A minibinder for a SUF system NifU family protein

An aspartate on a target helix sits at the heart of this site, with a hydrophobic patch on one side and arginines on the other. The target is a SUF system NifU family Fe-S cluster assembly protein from Spirochaetota, and the binder has 64 residues. All structures and binding outcomes here are computed, not measured.

Target sequence: MQFDDLYKEIIQDHYRHPRNKQALSDKDQGAVLDNPSCGDRVALKIVWDEEERISSISFDGEGCSISMASASMMTELLSGKTREEALATALEIHKVFRGEEPGENLEPFGDIVSLQGLVQYPVRLKCATLAWQTLDLLLNKEKL

Starting binder: PPSLYSIHKKIKAAIGNLKKLKEVRDIFIDYVKRAGASEETIDFFFNLFEALGVSKEESYRKLQ

This is the structural model for those sequences.
Amino acid sequence: MQFDDLYKEIIQDHYRHPRNKQALSDKDQGAVLDNPSCGDRVALKIVWDEEERISSISFDGEGCSISMASASMMTELLSGKTREEALATALEIHKVFRGEEPGENLEPFGDIVSLQGLVQYPVRLKCATLAWQTLDLLLNKEKL
Amino acid sequence: PPSLYSIHKKIKAAIGNLKKLKEVRDIFIDYVKRAGASEETIDFFFNLFEALGVSKEESYRKLQ
């Protein structure tokens, strides 16, 4: 299908040229999770501005192309959003990844739509989900 | 802000309109300058634009 080539190119681009990836010290990491199934690790840091919007969001980590591309896509999407907007976005993405909503519901969420085919592949899906689970941990931890 | 997916949608919507295609090519170039992209992705998109009538040579020149 026509979209398969585009989606593959988008995923590879985010892997080869990740957005907002930087080394994060243990003190700078807001949250970190790993995924033993893929051997992946994602750490996140958010800096909030005076209006409680994400001034910057960055990730560090190691893993397969899917987990790293997913983190890159997430940071690109979430820059400038409020906590509430980021949580609402994560909820919708998790519904799709759990198979509760169709993959086309990812269309409003930028390059994340390229991951919609992974719902059929549970191991690959865990790789795509890791960044979003790390986000959930970070955002809920900061509320406490 | 634009994403690679949204830029591709704009390309599809502009097929048959060279003026609009050049505008979308410029949007893509601005995205690359701000967010970056791999060389393979830049060539992928410039090949799409060229197939629709937008000079690949001109596109690379504008990227510089």

That aspartate, target Asp13, hydrogen bonds with binder Ser38 and Thr41. Binder helix 1 lays Leu4, Tyr5 and His8 on the hydrophobic patch, helix 2 contributes Tyr31, and a loop at 36–38 leads into helix 3. Each candidate applies its changes to the running best, initially the starting binder.

Ser3→Asp + Lys9→Asn + Ala37→Glu alters a serine against target Gly110, a lysine salt-bridged to target Glu107 and an alanine grazing target Asp13 and His17. For this variant, the interface is predicted to bind much worse. No reliable pose emerges, possibly because the added carboxylates repel an already acidic surface.

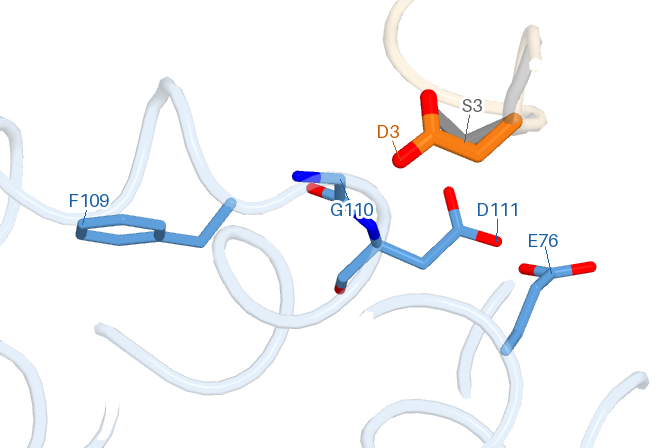
Ser3→Asp overlaid on the earlier pose, with the old side chain gray, the new one orange, and target residues including Gly110 and Asp111 blue. Each close-up shows one of several predicted models, with close polar atoms joined by dashes; a bond that most other predictions lack is treated as absent in the text.

Ala35→Ser + Phe44→Met changes an alanine skimming target His17, Arg19 and Glu76, and a helix 3 ring resting on target Leu6 and Glu9. Should the pair be adopted, the target is expected to be held about equally tightly. Ser35 stays peripheral, while Met44 trades target Leu6 for Met1, perhaps an even exchange. Neither is kept.

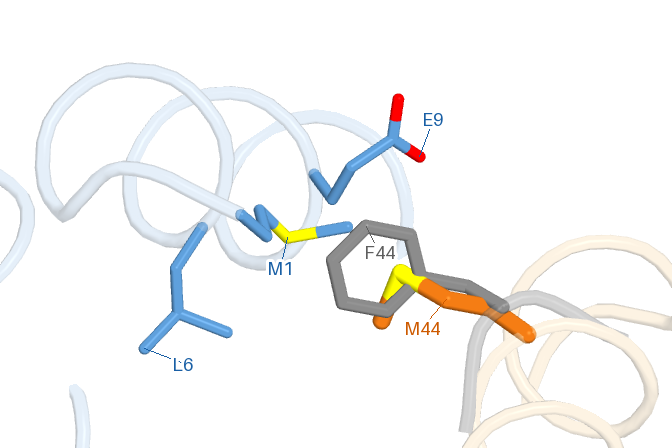
Phe44→Met with target Met1, Leu6 and Glu9.

Tyr5→Arg + Ser38→Leu removes a ring lying on target Tyr7, Glu107 and Val113, along with hydroxyl bonds to target Glu107 and Asp13. With both in place, modelled binding is much weaker than for the running best. Arg5 forms a salt bridge with Glu107, and Leu38 bonds to Asp13 only through its backbone. The charge pair apparently cannot repay these losses.

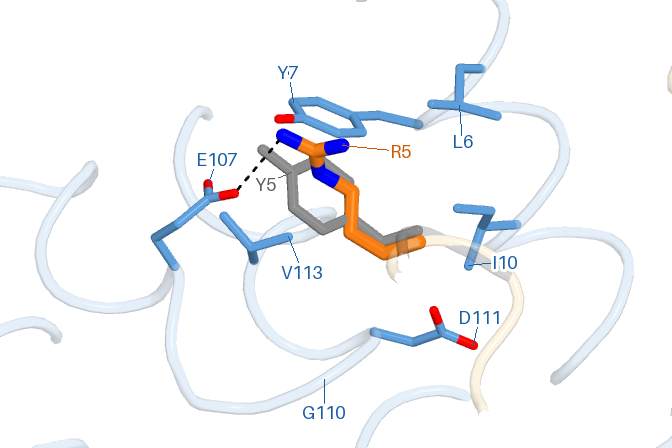
Tyr5→Arg with target Tyr7, Glu107, Asp111 and Val113.

His8→Asn + Tyr31→Phe + Glu40→Lys affects, respectively, packing against target Leu6, hydrogen bonds to target Arg19 and Glu76, and contact with target Arg16. The computed interface binds far worse. The binder has no dependable placement; losing the tyrosine hydroxyl and putting lysine beside arginine may both contribute.

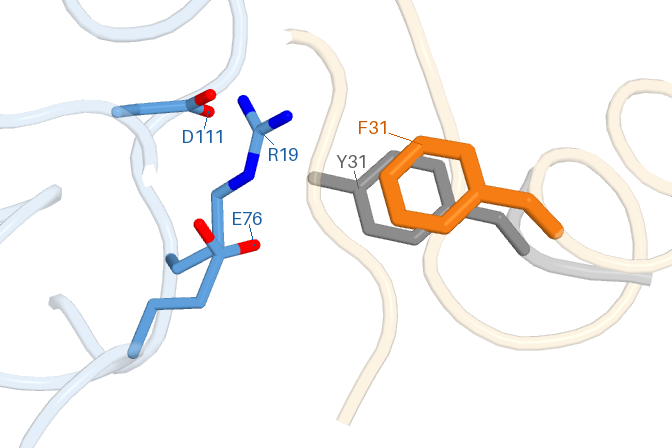
Tyr31→Phe with target Arg19, Glu76 and Asp111.

Tyr5→Trp + Ala35→Gly + Ala37→Gln enlarges the ring on target Tyr7 and Val113 and replaces alanines near target His17. If these are adopted, the predicted hold is much weaker. The pose is too uncertain for contacts to explain this, though glycine could loosen the end of binder helix 2.

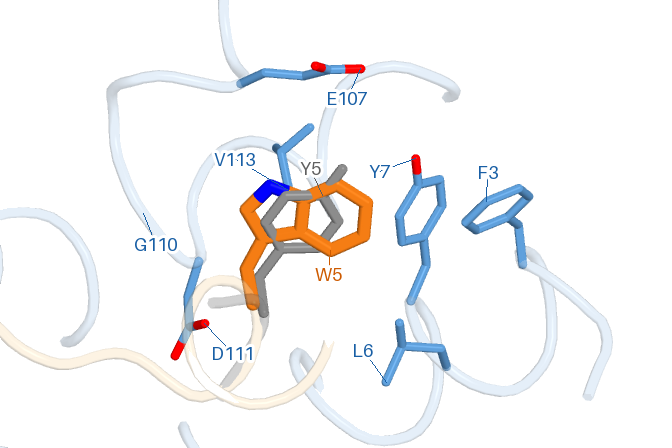
Tyr5→Trp with target Phe3, Tyr7 and Val113.

Leu4→Tyr + Phe45→Val replaces a leucine seated on target Ile10 and Asp13 and a ring just reaching target Leu6. With them in place, computed binding is far weaker. No convincing complex forms, perhaps because tyrosine is too bulky for the leucine's seat.

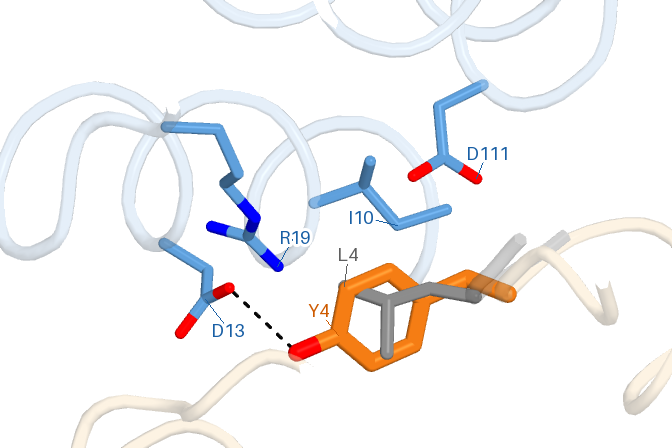
Leu4→Tyr with target Ile10, Asp13, Arg19 and Asp111.

Leu4→Ile + Tyr5→Glu + Phe44→Leu changes the side chains covering target Ile10, Tyr7 and Leu6, respectively. This variant is predicted to bind much worse. Its pose is unresolved, and a carboxylate close to target Glu107 and Asp111 is one plausible cause.

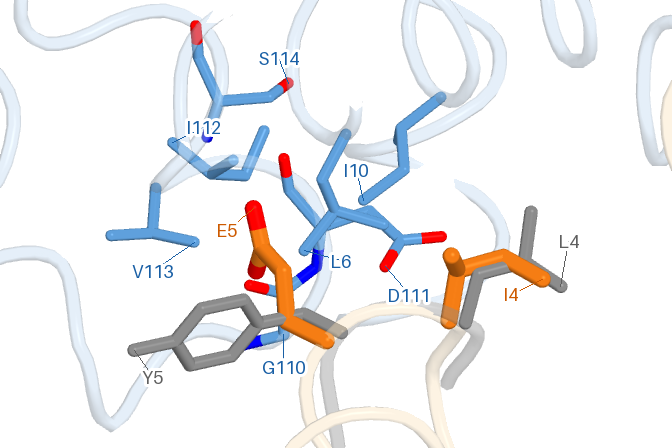
Leu4→Ile + Tyr5→Glu overlaid on the earlier pose, with target Ile10, Asp111 and Val113.

Tyr5→Met + Tyr31→Gly + Glu40→Arg removes tyrosines bonded to target Glu107, Arg19 and Glu76, and reverses a charge beside target Arg16. Should these be adopted, a much weaker hold is expected. The binder finds no settled position, plausibly for lack of aromatic packing and hydroxyl bonds.

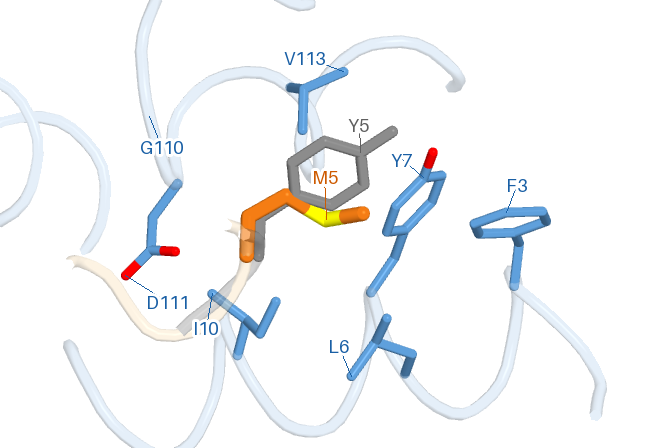
Tyr5→Met with target Tyr7, Ile10 and Val113.

Ala37→Ser + Leu48→Ile changes the loop alanine grazing target Asp13 and His17, and a helix 3 leucine without lasting target contact. With the pair in place, predicted binding is stronger than for the running best. Ser37 hydrogen bonds to Asp13, while Ile48 stays off the interface. A small donor suits a carboxylate, although neither change is tested alone. Both carry forward.

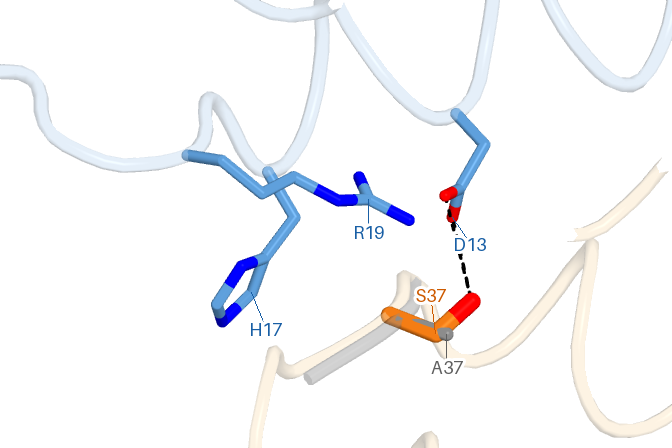
Ala37→Ser with target Asp13, His17 and Arg19.

Ser3→Thr + Gly36→Glu alters a serine now touching target Gly110 and Asp111, and a glycine whose backbone bonds to target Arg19. For this variant, the modelled interface binds worse. Thr3 keeps the serine's contacts, but the Glu36 backbone bonds to target His17 instead. Binder Ser38 and Glu40 leave target Arg16 as helix 3 gains packing on target Asp5 and Leu6, suggesting a shifted loop.

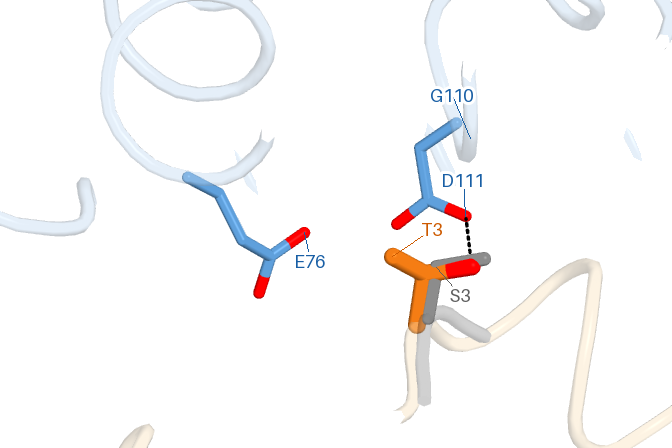
Ser3→Thr with target Glu76, Gly110 and Asp111.

Lys19→Glu + Ala35→Ser + Glu40→Gln changes a lysine away from the interface, the alanine skimming target Arg19 and Glu76, and the glutamate against target Arg16. If these are adopted, the target is predicted to be held more tightly. Glu19 makes no steady contact, Ser35 and Gln40 touch only lightly, and binder Phe45 settles onto target Leu6. That packing may help, but the contacts single out no change. This becomes the running best.

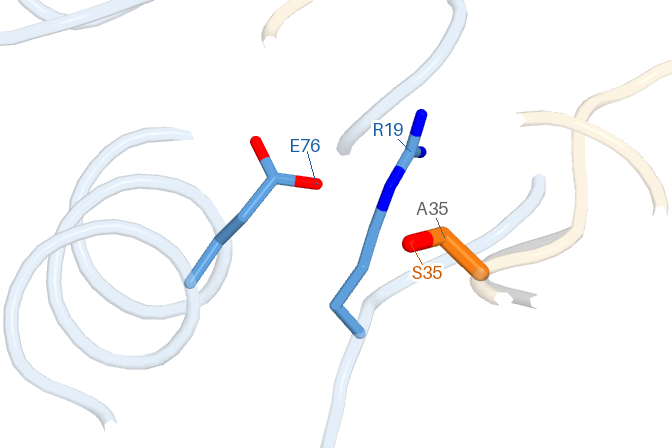
Ala35→Ser with target Arg19 and Glu76.

Tyr5→Trp + Tyr31→Phe + Gly36→Leu replaces residues hydrogen bonded to target Glu107, Glu76 and Arg19. With these in place, computed binding is much weaker. Trp5 spreads onto target Phe3 and Leu6, but Phe31 only brushes Glu76 and the Leu36 backbone turns to target His17. Broader packing seems not to replace the lost polar bonds.

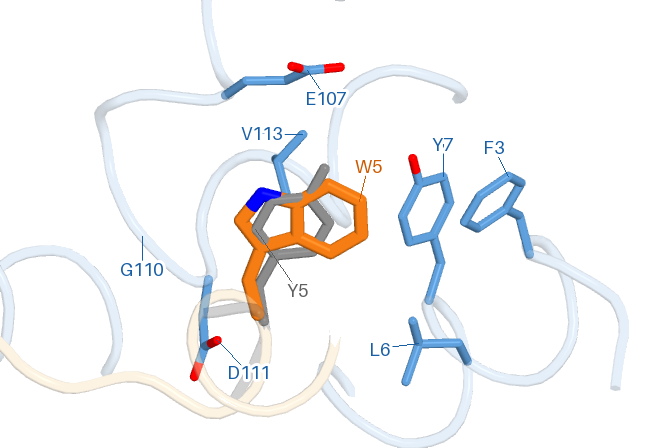
Tyr5→Trp with target Phe3, Leu6, Tyr7 and Glu107.

Leu4→Lys + His8→Gln + Phe44→Ile changes residues covering target Ile10 and Leu6. The resulting interface is predicted to bind far worse. There is no trustworthy pose, and burying a charge against Ile10 would probably be costly.

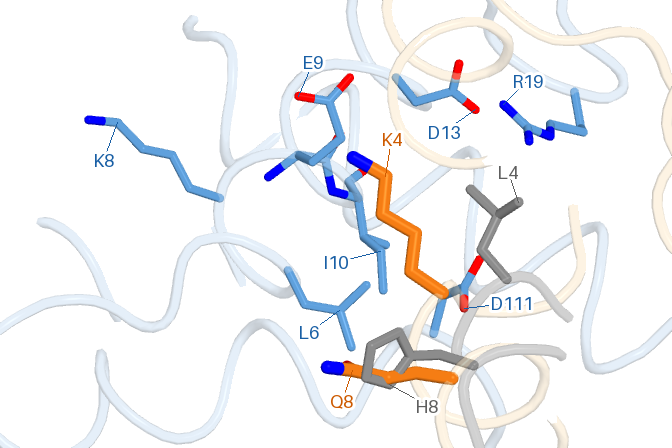
Leu4→Lys + His8→Gln overlaid on the earlier pose, with target Leu6, Ile10 and Asp13.

Leu4→Thr + Ser38→Thr alters the leucine on target Ile10 and Asp13 and a serine bonded to that aspartate. Should both be adopted, the modelled hold is much weaker. Thr38 preserves the serine's bonds, while Thr4 adds a bond to target Asp111 but loses Asp13. Binder Gln40 gains a bond to target Glu9, and binder Phe45 leaves target Leu6. The new bonds may be worth less than the lost packing.

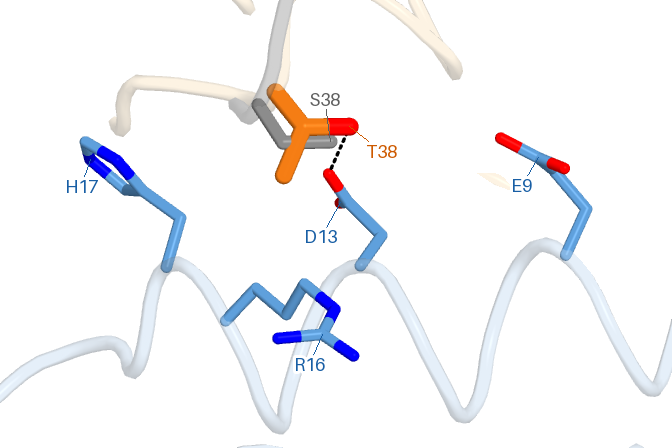
Ser38→Thr with target Glu9, Asp13, Arg16 and His17.

Tyr5→Phe + His8→Phe + Ser37→Ala strips hydroxyls bonded to target Glu107 and Asp13 and replaces the histidine on target Leu6. With these in place, predicted binding is weaker than for the running best. Phe5 retains the ring's packing and Phe8 extends to target Met1 and Phe3, so the missing hydrogen bonds are the likelier cost.

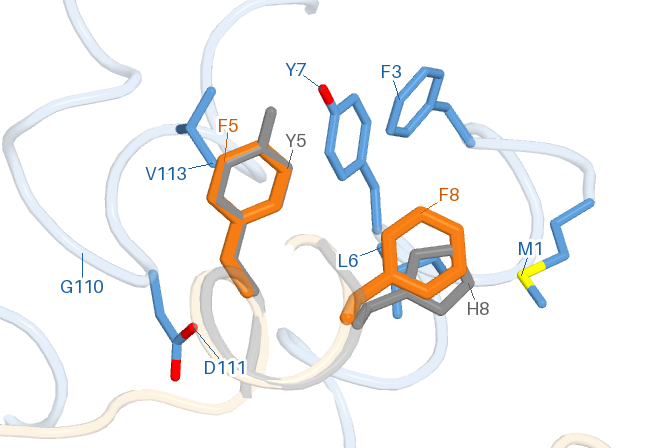
Tyr5→Phe + His8→Phe with target Met1, Phe3, Leu6 and Tyr7.

Tyr5→Ile + His8→Lys + Phe44→Leu removes rings lying on target Tyr7 and Leu6. For this variant, the computed interface binds much worse. Ile5 and Leu44 still pack and Lys8 bonds to the backbone of target Phe3, but the bond to target Glu107 goes, as does binder Thr41's packing on target Glu9. Flat rings may fit this surface better.

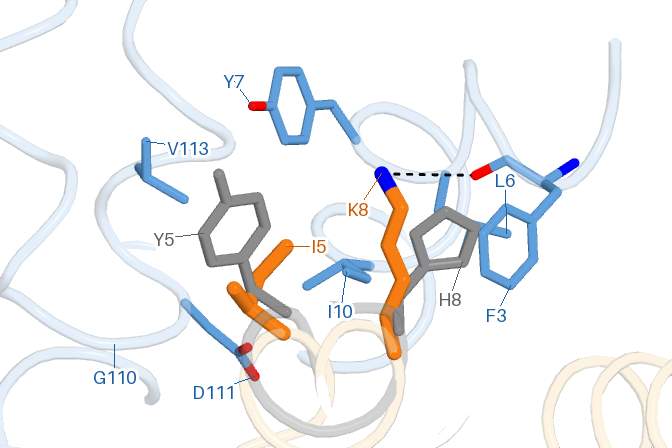
Tyr5→Ile + His8→Lys with target Phe3, Leu6, Tyr7 and Val113.

Ser3→His + Tyr5→Ser + Phe44→Met changes residues resting on target Gly110, Tyr7 and Leu6, respectively. If these are adopted, a far weaker hold is expected. His3 reaches target Glu76 and Met44 moves to target Met1. Ser5 bonds to target Gly110 and Asp111 without replacing the ring's packing, and binder Thr41 loses target Glu9. Both losses probably matter.

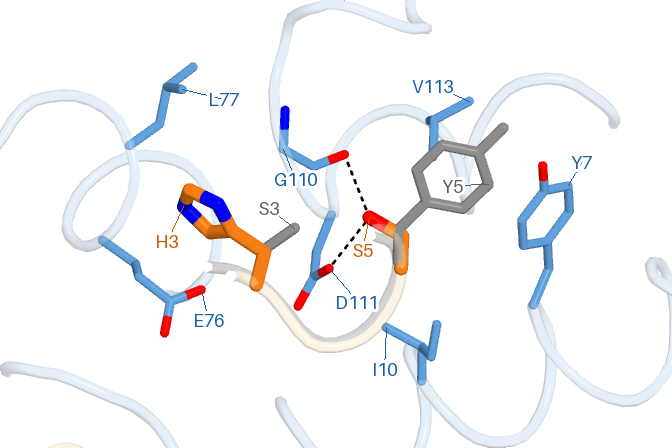
Ser3→His + Tyr5→Ser with target Tyr7, Glu76, Gly110 and Asp111.

Ser3→Arg + Leu4→Lys + Phe44→Tyr puts positive charges at positions touching target Gly110 and Ile10, and adds a hydroxyl to the ring on target Leu6. With them in place, modelled binding is much weaker. No clear pose results, suggesting that charge cannot substitute for nonpolar fit even on this acidic site.

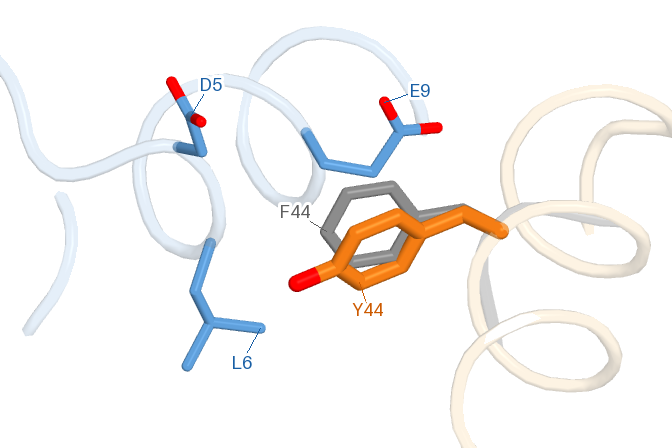
Phe44→Tyr overlaid on the earlier pose, with target Asp5, Leu6 and Glu9.

Tyr5→Phe + Ser37→Glu replaces the hydroxyl donors to target Glu107 and Asp13. This variant is predicted to bind far worse. Phe5 stays on target Tyr7 and Val113 but leaves Glu107, Glu37 merely grazes target His17, and binder Ser38 loses its backbone bond to Asp13. Repulsion between Glu37 and the aspartate may displace the loop.

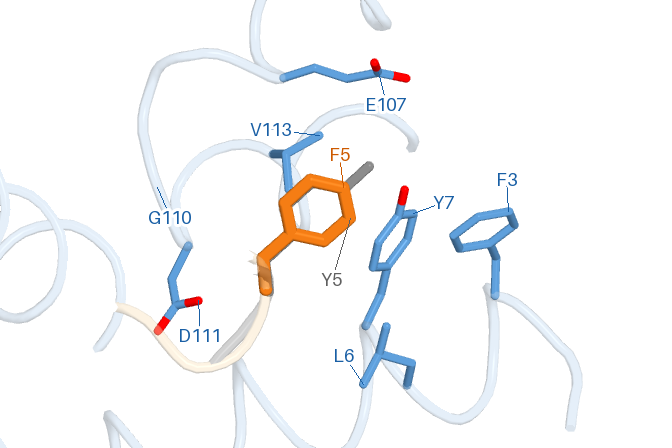
Tyr5→Phe with target Tyr7, Glu107 and Val113.

The best design overall carries Lys19→Glu + Ala35→Ser + Ala37→Ser + Glu40→Gln + Leu48→Ile. Its interface is modelled with confidence, and it is predicted to bind far better than the starting binder.

Final binder: PPSLYSIHKKIKAAIGNLEKLKEVRDIFIDYVKRSGSSEQTIDFFFNIFEALGVSKEESYRKLQ

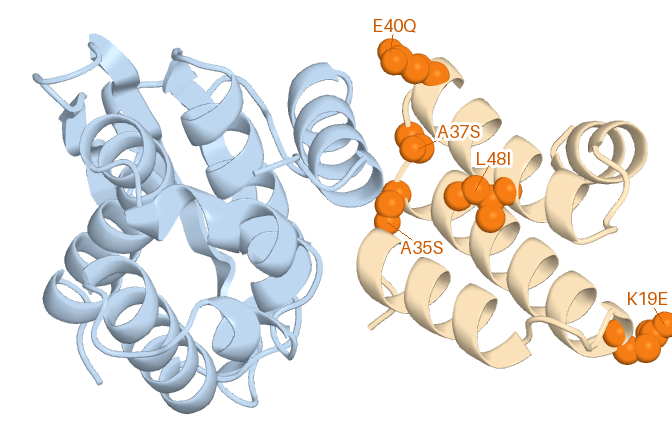
The final complex, with the target pale blue, the binder pale orange and the changed side chains as orange spheres.

The predictions favor a binder that covers the hydrophobic patch and surrounds target Asp13 with small donors. On helix 1, that means leucine at 4 against target Ile10 and tyrosine at 5, its ring on target Tyr7 and Val113 and its hydroxyl at target Glu107, with both backbones bonded to target Asp111. Binder His8, Phe44 and Phe45 cover target Leu6, though methionine at 44 appears tolerable. Binder Ser37, Ser38 and Thr41 supply hydroxyls to the aspartate, while Tyr31 and the Gly36 backbone hold target Arg19.

The predictions disfavor acidic residues at binder positions 3, 5, 36 and 37, polar or bulky ones at 4, and replacement of Tyr5, Tyr31 or Gly36. Since every candidate combines changes, these preferences for individual positions remain inferences.